Engineer: This site on the Bacteroidota chaperone Skp mixes polar and acidic helical surfaces with a proline, tyrosines and a loop at the chain's end. A nanobody has to cover the nonpolar parts while compensating any polar groups it shields from water.

The target sequence is: MKKFFLVFLLSLILNAFSYSQKFAFVDTDYILNNVPTYESAKEQLEQVSKKWQKEIEDKYKEIETMYKKYQTEKHLFSEEMRIQRENEIVNSEKEVKKLQKKYFGKDGDLFKKRQDLIKPIQDEIYKYIEEIASEGDFAIIFDTATSAGSILYTNPKHDKSDEILQKMGYK

The starting nanobody is: QVQLQESGGGLVQAGGSLRLSCAASGSIERFRSMGWYRQAPGKQRELVAVIGVGRTYYADSVKGRFTISRDNAKNTVYLQMDSLRPEDTAVYYCNALDRDDPKKKYWGQGTQVTVSS

This is the structural model for those sequences.
């Protein structure tokens, strides 16, 4: 009877050691800022965004000029001419809104360009995060860059950001 | 303050070769990467090649034609450009990123490469 009780107690102790979980952290903003291709991608996206924004602003400025000119001259026009000029202004506004949506809308040209330039870099980072998780038996690796104040403290010993950069060949 | 000096640009016929050099005024081992950018007239500056600690990168437009290398003893990074095309015509800039401070970036003054038909 005492031998079976001892074996039962020992089995309970062995099961208690089975469920330790390991965690680590990365800072994906820090990682990205140390990748030269990401820096190049940001410059291209910023330059294109500024160019397209300027184009849209200039087109709205042209429409404002059309409207001011019409308001000054409308008393000289027949009703038919007033309708025609108003339609020209309305159509111009519609075309600028269409162009703005093409550039900056959901699934627009800027979004597609960001996907083409940034996604391959992010996928490589996620690949190395998975490798580190597998090699170290980590249950979870947290991204401190995206955790908007929900992580108040991290121990630097568990930060794997420089290991990611080393695997990428930039540290 | 580290300074980067490019050399080796010039005029070459299509199909020819050039070797660009970027000499640093101090040790290049302080950088996590060095690389080459180019800018053609009226176009955006684009990344051409990078040499990191254990990795190289090439833009798709130059893969198989350009080779980046470094000589730490001479504090110099090279860009071997083979099978040159007229579309490779640009000012080529050397760039370096500091190992310890991601905000420290260094640029050379540029060297002109012109590829004629």
């Amino acid at each position: 009877m005492k031998k079976f009780f001892l074996v039962f107690l020992l089995s309970l102790i062995l099961n208690a050691f089975s469920y330790s979980q390991k965690f680590a952290f990365v800072d994906t903003d820090y990682i990205l800022n140390n990748v030269p291709t990401y820096e190049s991608a940001k410059e291209q996206l910023e330059q294109v965004s500024k160019k397209w924004q300027k184009e849209i602003e200039d087109k709205y400025k042209e429409i404002e000029t059309m409207y001011k000119k019409y308001q000054t001259e409308k008393h000289l026009f027949s009703e038919e001419m007033r309708i025609q000029r108003e339609n020209e202004i309305v159509n111009s506004e519609k075309e600028v809104k269409k162009l703005q949506k093409k550039y900056f809308g959901k699934d627009g040209d800027l979004f597609k360009k960001r996907q083409d330039l940034i996604k391959p870099i992010q996928d490589e980072i996620y690949k190395y995060i998975e490798e580190i998780a597998s090699e170290g038996d980590f249950a979870i690796i947290f991204d401190t860059a995206t955790s908007a104040g929900s992580i108040l403290y991290t121990n630097p010993k568990h930060d794997k950001s420089d290991e990611i950069l080393q695997k990428m060949g930039y540290k | 303050q580290v300074q980067l000096q490019e050399s080796g640009g010039g005029l070459v016929q299509a199909g020819g070769s050039l070797r660009l050099s970027c000499a640093a005024s101090g040790s290049i081992e302080r950088f996590r990467s060095m690389g080459w950018y180019r800018q053609a007239p009226g176009k955006q500056r684009e990344l051409v090649a990078v040499i990191g600690v254990g990795r190289t990168y090439y833009a798709d437009s130059v893969k198989g034609r350009f080779t980046i290398s470094r000589d730490n003893a001479k504090n110099t990074v090279y860009l071997q450009m083979d099978s040159l095309r007229p579309e490779d015509t640009a000012v080529y800039y050397c760039n370096a990123l500091d190992r310890d401070d991601p905000k420290k970036k260094y640029w050379g003054q540029g060297t002109q490469v012109t590829v004629s038909s």

Analyst: All structures and outcomes here are computed, with binding judged from a modelled interface instead of measured. Numbering runs sequentially along each chain, not by an antibody scheme. Each variant is compared with the template, the best design so far.

Engineer: In the binder's CDR2, V50 rests against the target's P36. What does V50F do?

Analyst: Predicted binding is reduced, and V50 stays. The variant has no reliable modelled placement, so its contacts are unknown. A phenyl ring may be too bulky for the space beside the proline.

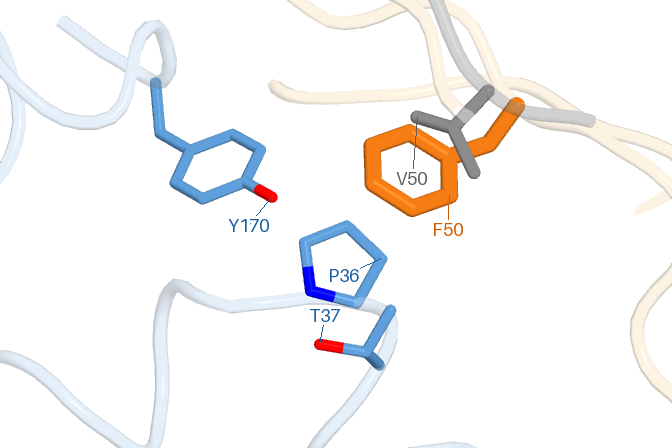
V50F beside target P36, T37 and Y170, with the old side chain gray, the new one orange and target residues blue. Only one of the repeated predictions is pictured each time, with dashes for its possible hydrogen bonds; only those that persist from model to model count as bonds in the text.

Engineer: And V50T, at the same contact with target P36?

Analyst: The swap is computed to be unfavorable, again without a trustworthy pose, and the template keeps valine. Threonine has nearly the same shape but trades a methyl for a hydroxyl. Together, these swaps suggest that the position needs something both compact and nonpolar.

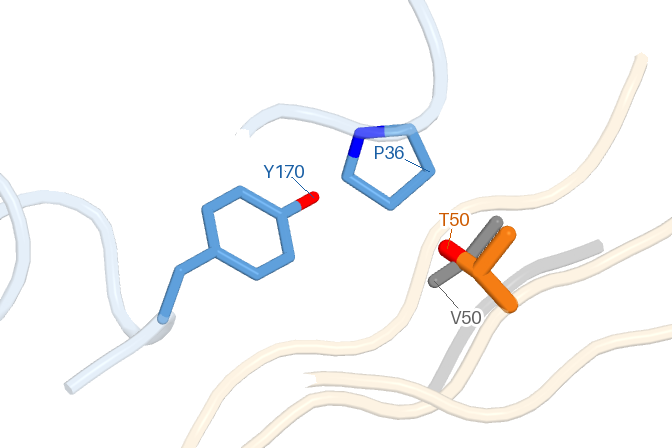
V50T with target P36 and Y170.

Engineer: Binder Y57, also in CDR2, lies against target T37. How does Y57E fare?

Analyst: The modelled interaction gets stronger, and Y57E enters the template. Glutamate still touches T37, and binder R55 gains a hydrogen bond to target Y170. The new carboxylate may help orient that nearby arginine, which would make the benefit indirect.

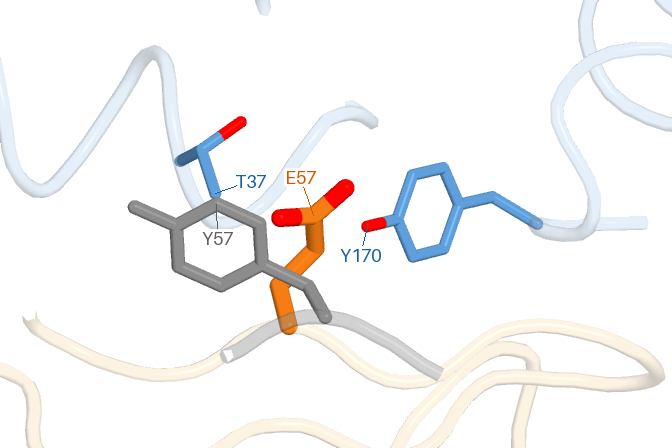
Y57E with target T37 and Y170.

Engineer: In CDR1, R32 touches and hydrogen-bonds to target N34, and sits near target K171. What about R32S?

Analyst: Predicted binding is improved, so S32 is carried forward. Serine keeps a hydrogen bond to N34 and probably relieves repulsion between the positively charged arginine and lysine. Other contacts shift too. Binder G54 gains a backbone hydrogen bond with target G169, and binder P102 settles against target Y30 and N33, while binder K105 loses its salt bridge to target E39.

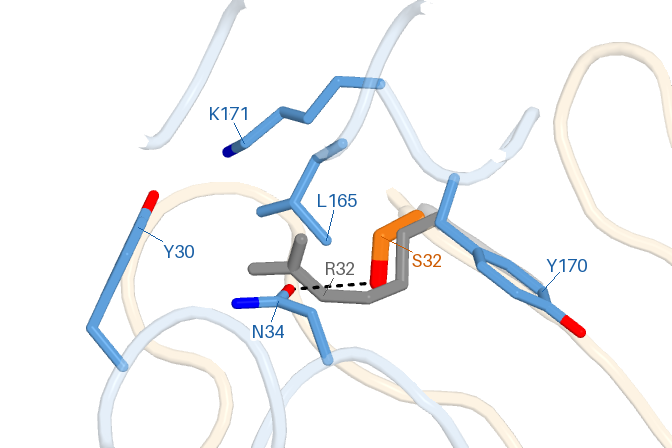
R32S with target Y30, N34, L165, Y170 and K171.

Engineer: In CDR2, V53 and G54 both form backbone hydrogen bonds with target G169, and V53 touches target K171. What happens with V53T plus G54S?

Analyst: Predicted binding is about unchanged, and neither swap is kept. Those contacts persist, and T53 adds hydrogen bonding to the backbone of G169 and K171. Such bonds may only repay the cost of taking polar groups out of water.

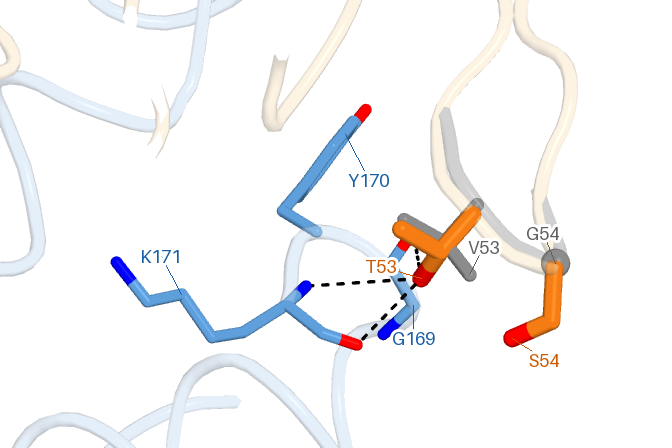
V53T and G54S with target G169, Y170 and K171.

Engineer: What about G54N alone, where the glycine bonds to target G169?

Analyst: The modelled interaction stays about level, so glycine remains. Asparagine makes the same bond, which uses main-chain atoms and needs no particular side chain.

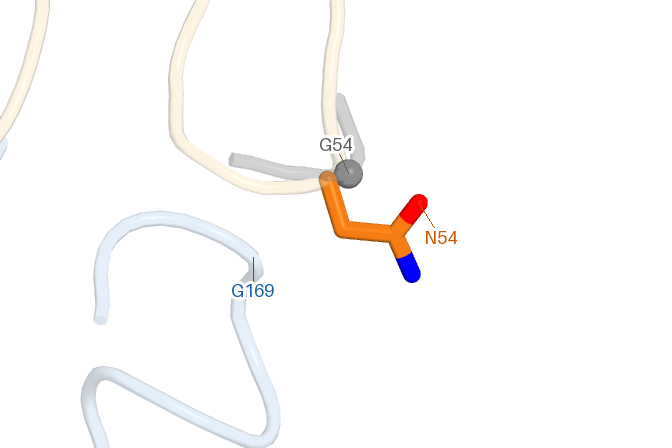
G54N with target G169.

Engineer: CDR2's G52 only grazes target G169 and Y170, while V53 bonds to G169 and touches K171. How do G52A and V53T do together?

Analyst: The pair is computed to be favorable, and both join the template. A52 now sits against Y170, T53 makes only glancing contact with G169 and K171, and binder R99 loses its packing against K171. A methyl filling space beside the aromatic ring is a plausible explanation, but neither swap appears alone, so the credit belongs to the pair.

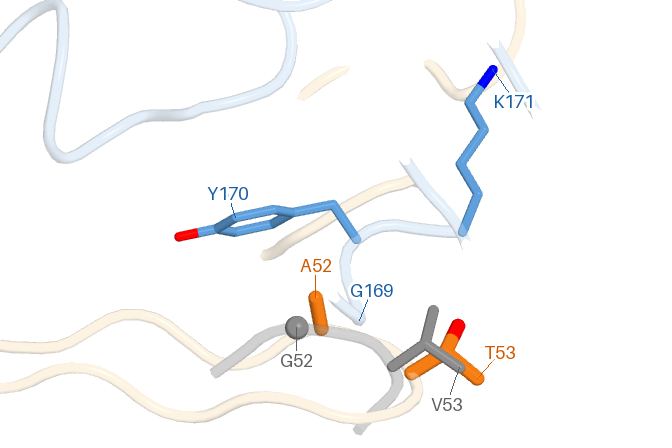
G52A and V53T with target G169, Y170 and K171.

Engineer: On this template, binder G54 still pairs with the backbone of target G169. What does G54K give?

Analyst: Predicted binding is essentially unchanged, and the template stands. The backbone bond persists, and binder T53 now rests against target K171. The lysine side chain seems to find no useful partner.

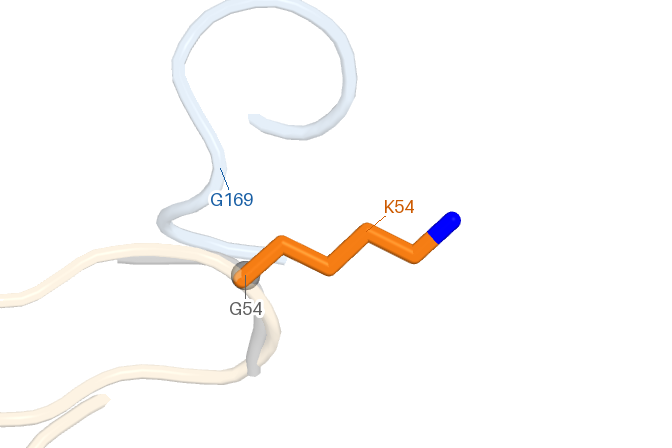
G54K with target G169.

Engineer: Binder S32 hydrogen-bonds to target N34, and P102 in CDR3 lies against target Y30, N33 and N34. What about S32Y with P102L?

Analyst: The modelled interaction gets much weaker, and both swaps are dropped. No dependable pose emerges. Both side chains grow, so crowding around N34 is possible, but either swap or both could be responsible.

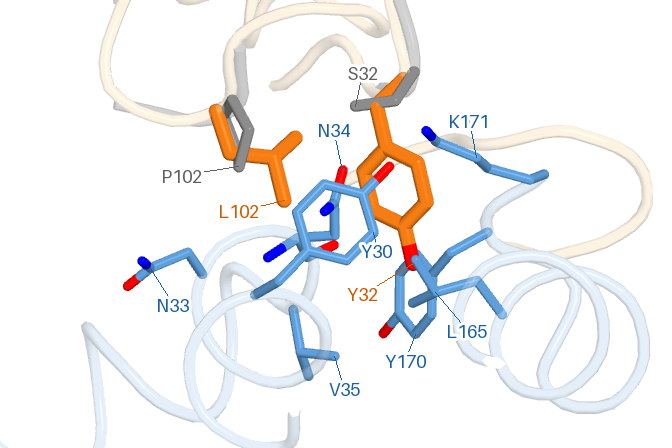
S32Y and P102L laid onto the earlier design's pose, with target residues including Y30, N33, N34 and K171.

Engineer: Suppose G54L is paired with P102T. The glycine bonds to target G169, and the proline touches target Y30, N33 and N34.

Analyst: Predicted binding is reduced, so the template stays. L54 preserves the backbone bond, while T102 touches Y30 and N34 but no longer N33. The tolerance of position 54 so far casts suspicion on P102T, though this pair cannot settle it.

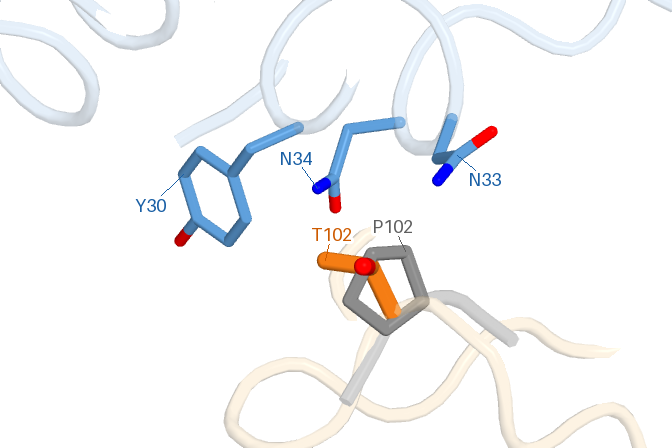
P102T with target Y30, N33 and N34.

Engineer: With A52 and T53 now in place, what does G54N do at the bond to target G169?

Analyst: It leaves predicted binding about the same and is not adopted. The backbone bond holds, and binder T53 gains contact with target K171. Asparagine appears to offer little with either set of neighbors.

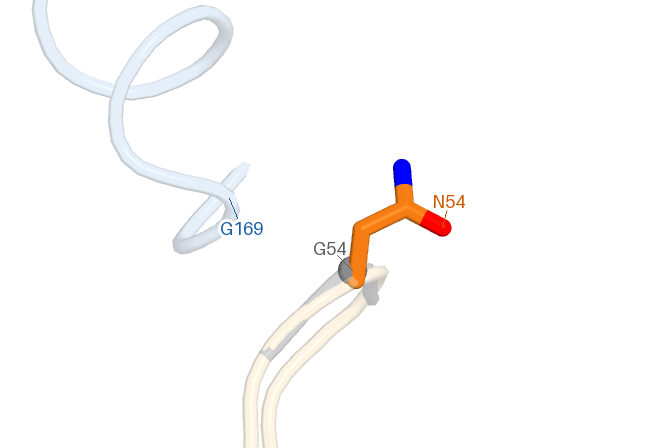
G54N beside target G169.

Engineer: And P102T by itself, replacing the proline that meets target Y30, N33 and N34?

Analyst: It is computed to be unfavorable, and proline stays. Threonine again misses N33, and binder L97 loses contact with target N34. This swap could therefore account for the result of its pairing with G54L. Proline's ring probably fits this surface while holding CDR3 in a suitable shape.

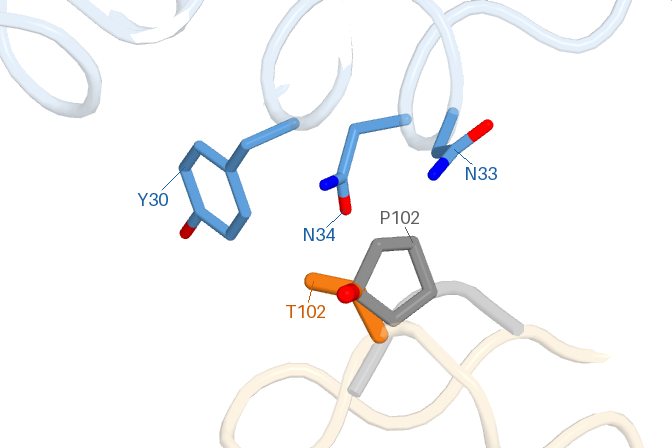
P102T beside target Y30, N33 and N34.

Engineer: R55 in CDR2 forms a salt bridge with target E124. On the target's loop, it hydrogen-bonds to Y170 and the M168 backbone, and lies along G169 and Y170. What does R55H do?

Analyst: Predicted binding is sharply reduced, and arginine is retained. The variant's placement is too uncertain to assign contacts. Histidine is shorter and mostly uncharged at neutral pH, so it probably cannot link the acidic side chain and the loop as arginine does.

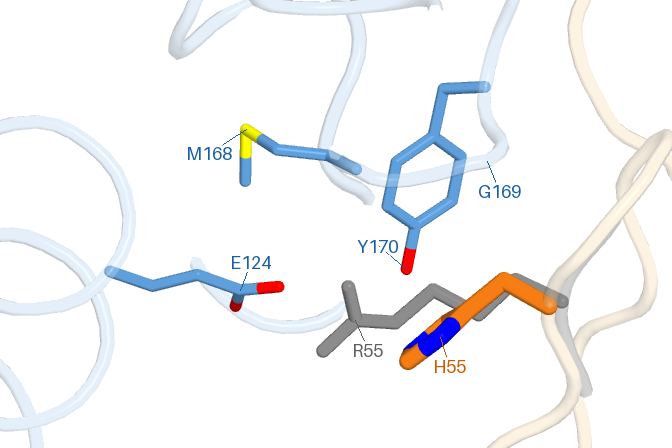
R55H with target E124, M168, G169 and Y170.

Engineer: L97 in CDR3 rests against target N34 and P36. How does L97E fare?

Analyst: The swap is computed to be strongly unfavorable, so leucine stays. There is no reliable pose to inspect. Pressing a carboxylate against P36 would likely strip water from a charge without compensation, while giving up nonpolar packing.

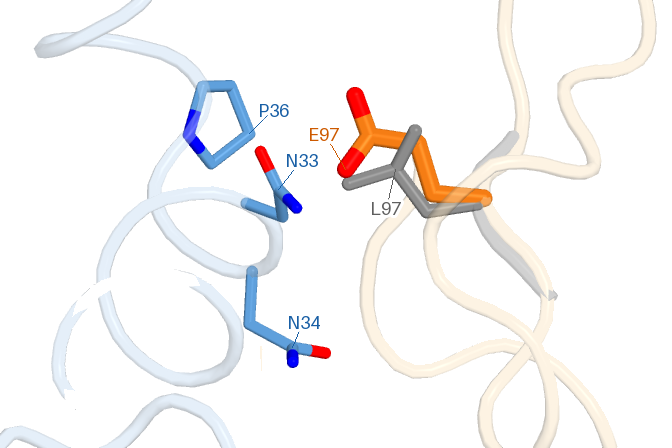
L97E laid onto the earlier design's pose, with target N33, N34 and P36.

Engineer: What about G54R, at the binder's backbone bond to target G169?

Analyst: The modelled interaction holds roughly steady, and glycine remains. Arginine keeps that bond, lies against G169 and adds a hydrogen bond to the backbone of target Q166. The cost of restraining a long, flexible side chain may cancel what those contacts offer.

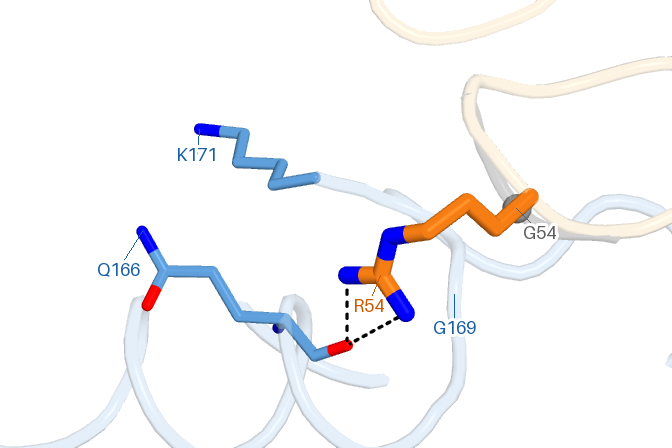
G54R with target Q166, G169 and K171.

Engineer: Which design comes out best overall?

Analyst: The template carrying R32S, G52A, V53T and Y57E. Its predicted binding is greatly improved over the start, though confidence in the modelled interface is only moderate.

Its sequence is: QVQLQESGGGLVQAGGSLRLSCAASGSIERFSSMGWYRQAPGKQRELVAVIATGRTEYADSVKGRFTISRDNAKNTVYLQMDSLRPEDTAVYYCNALDRDDPKKKYWGQGTQVTVSS

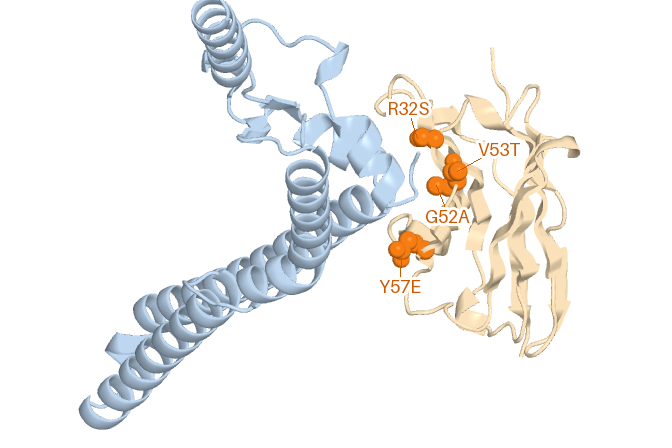
The whole final complex, with the target pale blue, the binder pale orange and side chains that differ from the start as orange spheres.

Engineer: So what does this target want from a binder?

Analyst: Along the target's helical surface, the predictions favor fitted nonpolar side chains: compact V50 against P36, L97 against N34 and P36, and P102 against Y30, N33 and N34. Binder framework residues Q44 and L47 also touch the target, but no variant tests them.

At the target's terminal loop, they favor a long, positive side chain at binder position 55, where arginine also reaches target E124. Binder A52 and T53 are favored as a pair, with the alanine against target Y170. Position 54 bonds through its backbone and accepts varied side chains without a predicted gain. Elsewhere on the binder, small polar serine is preferred to arginine at 32, near target K171, and glutamate to tyrosine at 57.

The predictions argue against an aromatic ring or hydroxyl at binder position 50, histidine at 55, a negative charge at 97, threonine at 102, and enlarging 32 and 102 together.